Client: My target is a bacterial acyltransferase: MMINETSKRVIYFREHDAKVVGKGSFYLDQIVWLNGDQVVLGESVGFNFGCYVNGYGGLTIGDRSRIGPLSTIHTANHVFDDPDVPLLEQGWIKQPVTIGEDCWVAMSVCVLPGVTIGDRCVIGAGSVVTKDIPPDSVAVGNPCRVIRNRRAGRSG

The starting design is a 92-residue minibinder: GKSLLKEAKEVARELLPLVPDVSADEVVVVMGEKPDDVSPDHKKKFKRSLQEVAKYVLSIGGNDDEMDDPELESMEMMLQMMKMFRDAMKKS

The predicted pose of the binder on its target:
Amino acid sequence: MMINETSKRVIYFREHDAKVVGKGSFYLDQIVWLNGDQVVLGESVGFNFGCYVNGYGGLTIGDRSRIGPLSTIHTANHVFDDPDVPLLEQGWIKQPVTIGEDCWVAMSVCVLPGVTIGDRCVIGAGSVVTKDIPPDSVAVGNPCRVIRNRRAGRSG
Amino acid sequence: GKSLLKEAKEVARELLPLVPDVSADEVVVVMGEKPDDVSPDHKKKFKRSLQEVAKYVLSIGGNDDEMDDPELESMEMMLQMMKMFRDAMKKS
Repeated sequence: MMINETSKRVIYFREHDAKVVGKGSFYLDQIVWLNGDQVVLGESVGFNFGCYVNGYGGLTIGDRSRIGPLSTIHTANHVFDDPDVPLLEQGWIKQPVTIGEDCWVAMSVCVLPGVTIGDRCVIGAGSVVTKDIPPDSVAVGNPCRVIRNRRAGRSG
Repeated sequence: GKSLLKEAKEVARELLPLVPDVSADEVVVVMGEKPDDVSPDHKKKFKRSLQEVAKYVLSIGGNDDEMDDPELESMEMMLQMMKMFRDAMKKS
């Protein structure tokens, strides 16, 4: 009897792939995953193919959030304050990133160090998130700007 | 019935030839920036990313019956993205 493999592209995170791995968190195909011991994943967090995730400065992603294909999450910056010193000799500054629960980060989004994206946000494709995004936002662009509040007309 | 993977591949095939011609205006609509503010490097990276998504979809073997729910969900999200760009580029 042959085993029917229902999906060969879905790979569930193992307990040791991150500091915390919530149940059912996964990635599709292949991603770049660096410094996972500094990453906290909620339940059912999903990364599509080709993501680059570097948790060096700390990363937390809440339950049910989806990171679209080819998106990048950065949690540290090079120091570049001294123009007379080579960049590689100036070191790094850790700046943790938080992404809330039930967020949809679309394809090819770049999340910069130190950003907090609140719960239930939608971040449009190609955006560069340079500043915090309040909960319940739809935000797009480079630099990413809130274009509406998802709760407008729904608070009752 | 209609196959999600089959439709996604069809849209990917239509989209790939259009990507080299993406205008600054079409990038602005997606990225929320004015054409003058979109850097050439960011535009180039976005074009490559869109090509990579389309190529990835075309590379998937098998059919929908072999996908579990996370893969089907992800495919639907990619399909909607590709449709949006295909339609925007056909109108320009």

How does it sit?

Consultant: Mainly on its third and fourth helices. Binder F46, L50, V53 and M81 gather around target M107, Y56 lies against target D29 and F49, and E71 and E73 form salt bridges with target R9 and R66. All structures and binding effects here are computed, not measured.

Client: What about A54P+I60V? Binder A54 has no steady target contact, and loop residue I60 rests on target R9.

Consultant: Predicted binding is weaker, and no reliable pose emerges. Proline may disrupt helix 3, though its effect can't be separated from valine's.

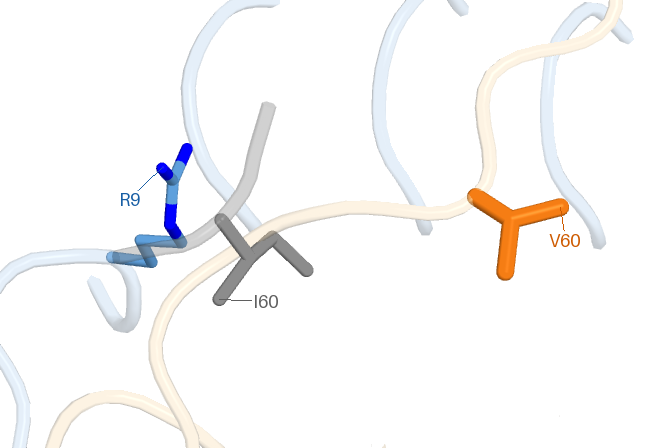
I60V overlaid on the earlier pose near target R9, with the old side chain gray, the new orange and target residues blue. Throughout, dashed lines are the polar contacts of just the one model drawn; the text counts only contacts that most of the models share.

Client: And S49E+E73D+S74M? S49 hydrogen-bonds to target S108, E73 pairs with target R66, and S74 grazes target L28 and N48.

Consultant: This is expected to enhance affinity and becomes the current lead. Both polar links survive, E49 adds target L70, and M74 nestles among target F26, L28, G46, F47, N48 and R66. Methionine plausibly fills space that serine leaves empty, but the mutations share the credit.

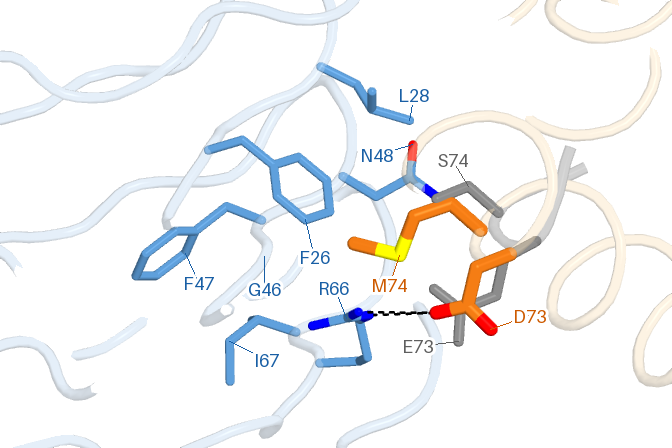
S74M and E73D with target F26, L28, N48 and R66.

Client: What does E33L do? This loop glutamate hydrogen-bonds to the backbone of target G141 and N142.

Consultant: Predicted binding is about the same, so the lead stays. Leucine gives up those bonds but still touches target G141, suggesting they contribute little.

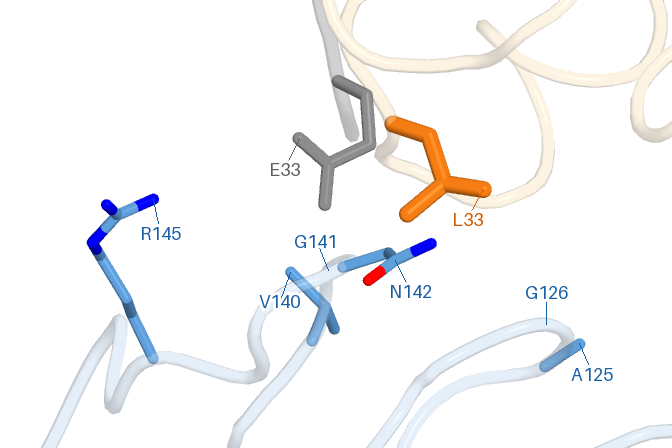
E33L beside target V140, G141 and N142.

Client: How about H42Y+K45E+E71I? H42 touches target N142, K45 skims target S108, and E71 meets target R9 and V10.

Consultant: The combination is computed to be strongly unfavorable. Without a dependable pose, contacts can't show which mutation is responsible.

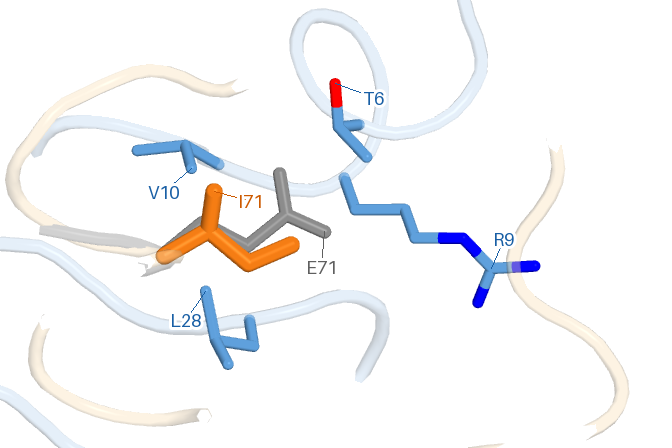
E71I with target T6, R9, V10 and L28.

Client: And E49H? In helix 3, E49 touches target L70 and hydrogen-bonds to target S108.

Consultant: Predicted binding is stronger, making this the current lead. Histidine keeps both interactions and also packs against target S108, while binder E52 regains target L70. The ring seems to combine hydrogen bonding with a closer fit.

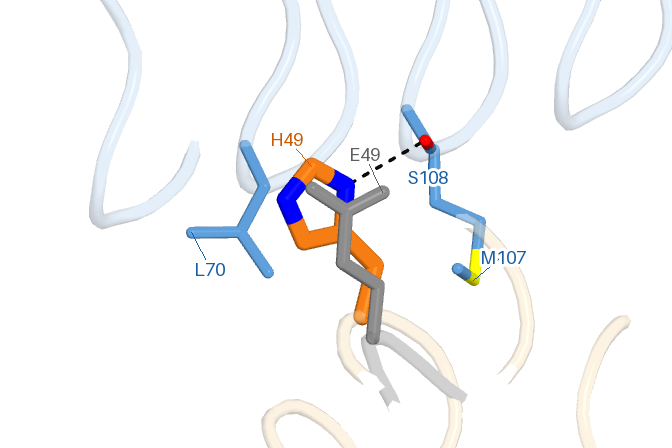
E49H beside target L70, M107 and S108.

Client: What about H42R? H42 hydrogen-bonds to the backbone of target G126 and leans on target N142.

Consultant: Expected affinity is essentially unchanged, and the lead keeps histidine. Arginine makes the same contacts, so either apparently serves.

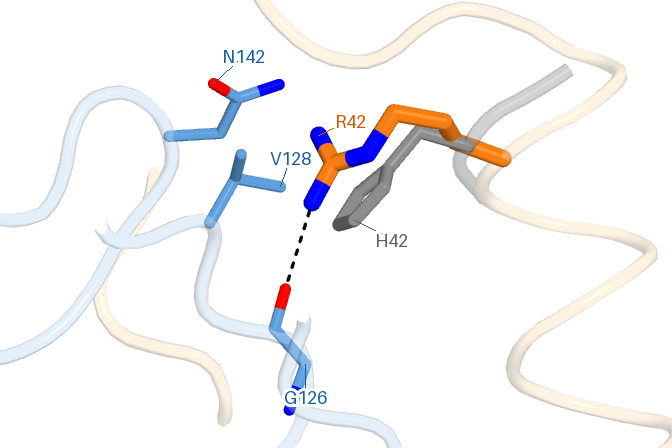
H42R with target G126, V128 and N142.

Client: And H42R+K47A+M77D? H42 sits as before, K47 has no steady partner, and M77 in helix 4 touches target R66 and W104.

Consultant: Together they are computed to be favorable, and all enter the current lead. R42 keeps histidine's contacts, A47 stays uninvolved, D77 hydrogen-bonds to target W104, and binder M81 also reaches that tryptophan. Aspartate accepting a bond from the indole may help, though no design isolates it.

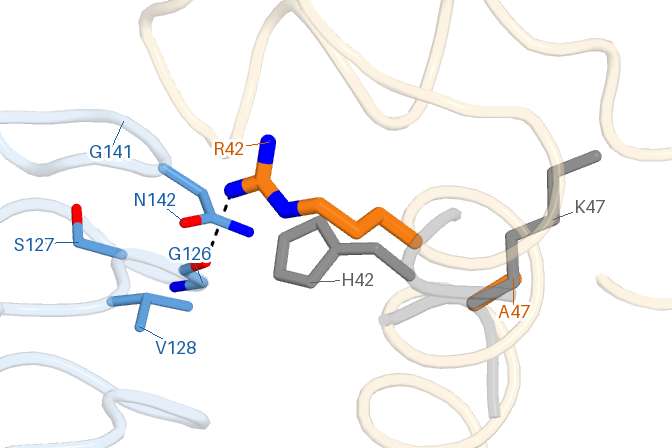
H42R and K47A, with target G126, S127 and N142.

Client: What happens with H49L? H49 contacts target L70 and S108, hydrogen-bonding to the latter.

Consultant: Predicted binding is much weaker. Leucine retains target L70 but loses S108, and binder F46 and V53 lose some packing too. Serine, glutamate and histidine all make the hydrogen bond, so it probably matters.

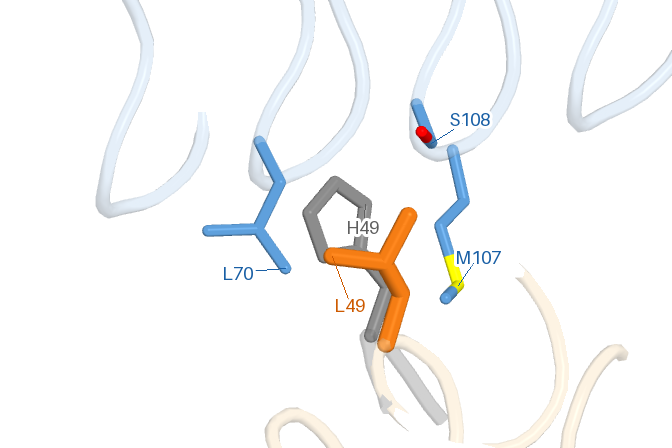
H49L beside target L70, M107 and S108.

Client: And V30W+E33F+D73Q? V30 in helix 2 grazes target A125, E33 now rests on target V140 and G141, and D73 pairs with target R66.

Consultant: This design is expected to reduce affinity. W30 finds no steady contact, F33 lies against target G126, G141 and N142, and neutral Q73 hardly reaches target R66. The lost salt bridge is a plausible cause.

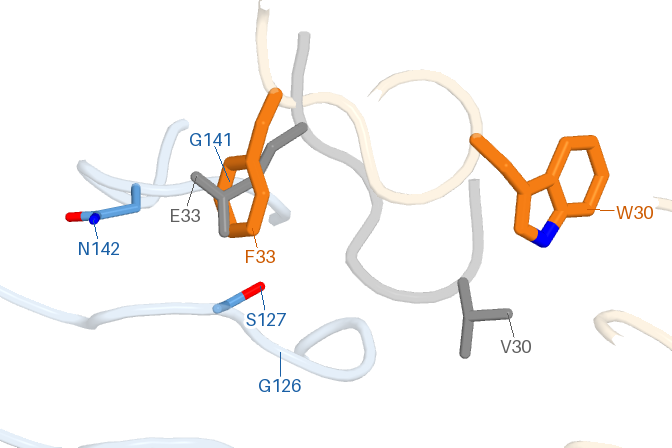
E33F and V30W near target G126, G141 and N142, with the old binder overlaid on the new pose.

Client: What about A24D+F85I? Neither A24, in a loop, nor F85, in helix 4, steadily touches the target in this lead.

Consultant: The pair is computed to be unfavorable. Neither replacement engages the target, yet binder L50 and V53 lose target M107, and F46 loses target S108. An indirect shift of helix 3 could explain that.

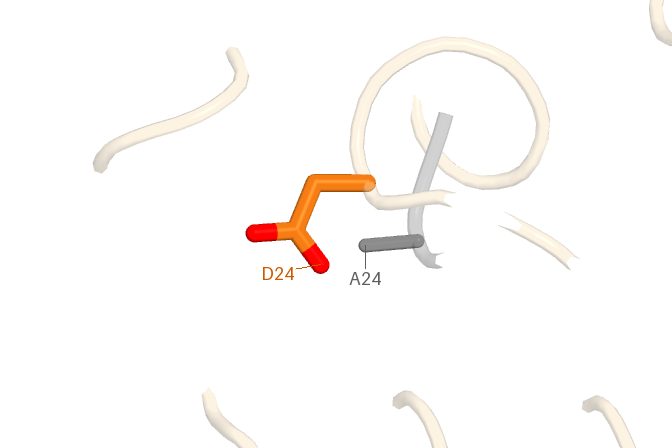
A24D, with no target residue close enough to draw.

Client: And V19L+E52M? Loop residue V19 has no steady contact, while E52 in helix 3 touches target L70.

Consultant: Predicted binding is stronger, and both join the current lead. L19 stays off the interface, and M52 rests on target L70. A nonpolar side chain probably suits that leucine better than a charged one, though L19 may contribute.

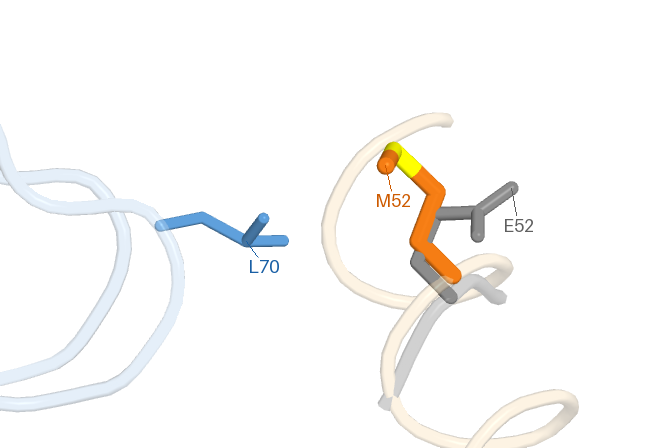
E52M beside target L70.

Client: What does M52Q do to that contact with target L70?

Consultant: It is expected to reduce affinity. Glutamine still touches the leucine but, like glutamate, is polar, which supports a hydrophobic preference here.

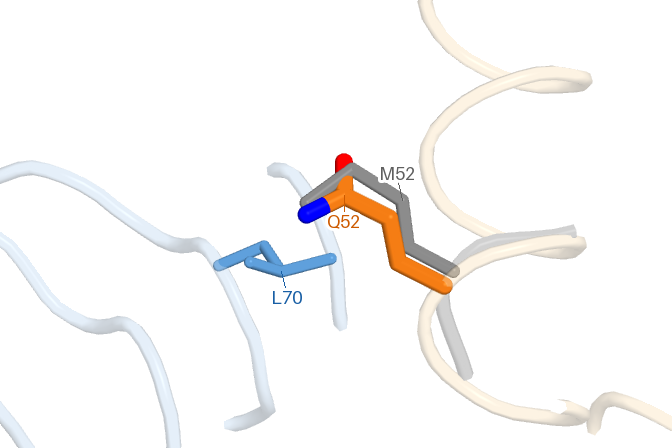
M52Q beside target L70.

Client: How about E33L+D36E+D68L, all in loops? E33 touches target V140 and G141, D36 has no steady partner, and D68 skims target V10 and Y12.

Consultant: Predicted binding is far weaker. L33 keeps its neighbors, E36 stays uninvolved and L68 settles on target V10, but binder M74 loses a backbone hydrogen bond with target N48. The added packing may disturb the seating of helix 4.

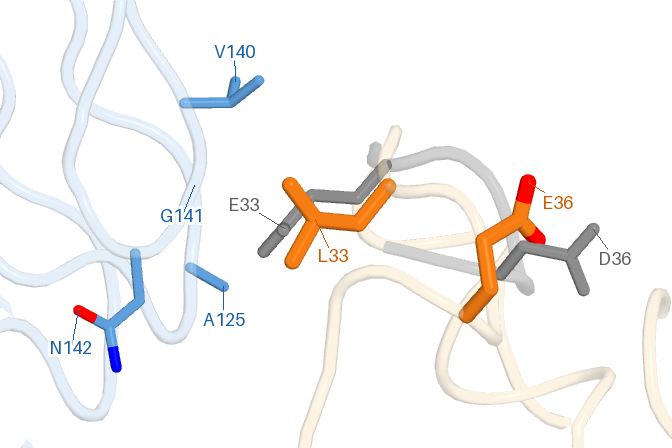
E33L and D36E, with target V140, G141 and N142.

Client: And E33L+R48Q+D68L? E33 and D68 start as before, and R48 in helix 3 has no steady contact.

Consultant: This is expected to reduce affinity sharply. L33 keeps only target G141, Q48 is uninvolved, L68 again meets target V10, and the bond to target N48 again disappears. Since E33L alone is neutral in an earlier lead, suspicion falls on D68L, without proof.

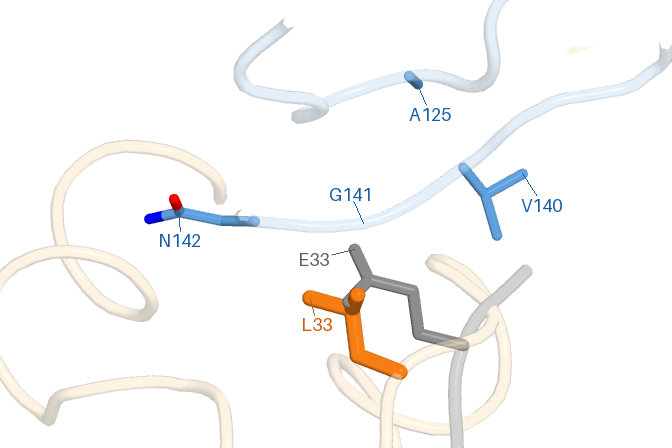
E33L with target A125, V140, G141 and N142.

Client: What about V30A+M67L? V30 grazes target A125, and loop residue M67 has no steady contact.

Consultant: It is computed to be unfavorable, so the lead stands. A30 loses its light contact, L67 brushes target T6, and binder M74 again loses its bond to target N48, which may explain the decline.

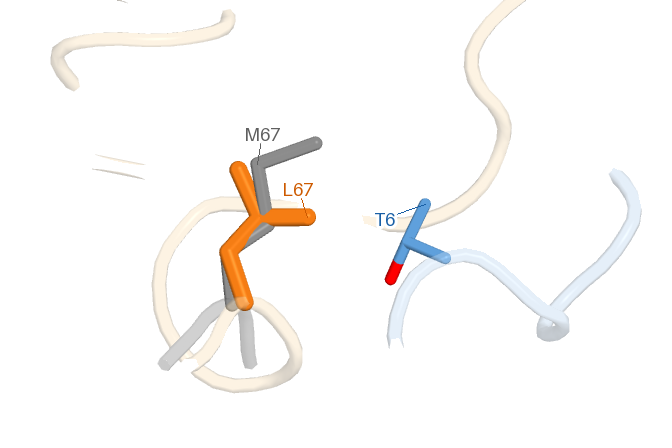
M67L near target T6.

Client: Which design is best overall?

Consultant: The one carrying V19L+H42R+K47A+S49H+E52M+E73D+S74M+M77D, with a confidently modelled interface and far stronger predicted binding than the start: GKSLLKEAKEVARELLPLLPDVSADEVVVVMGEKPDDVSPDRKKKFARHLQMVAKYVLSIGGNDDEMDDPELDMMEDMLQMMKMFRDAMKKS

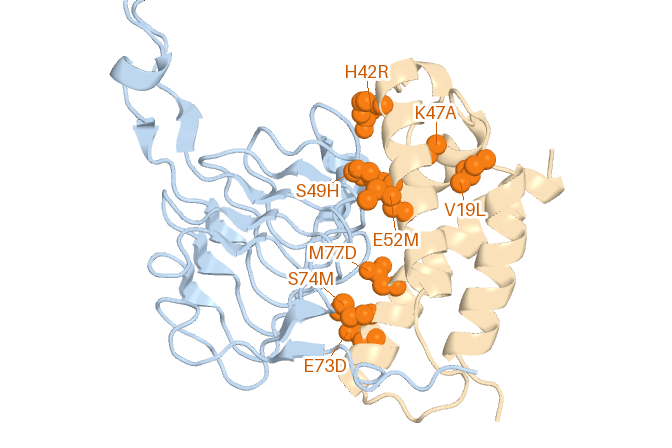
The final complex, with the target pale blue, the binder pale orange and changed side chains as orange spheres.

Client: So what does this target want?

Consultant: The predictions favor hydrophobic packing from two helices: binder F46, L50, V53 and M81 around target M107, Y56 and M78 on target F49, methionine at 52 against target L70, and methionine at 74 reaching target F26 and L28.

They also favor specific polar partners: histidine at binder position 49 for target S108, an acid at 73 for target R66, and histidine or arginine at 42 for the backbone of target G126. Binder D77 is less certain, since its bond to target W104 doesn't persist in the final model.

They argue against leucine at binder position 49 and glutamine at 52. More tentatively, because these come in combinations, avoid proline in helix 3, leucine at 68, and loop changes that cost M74 its backbone bond with target N48.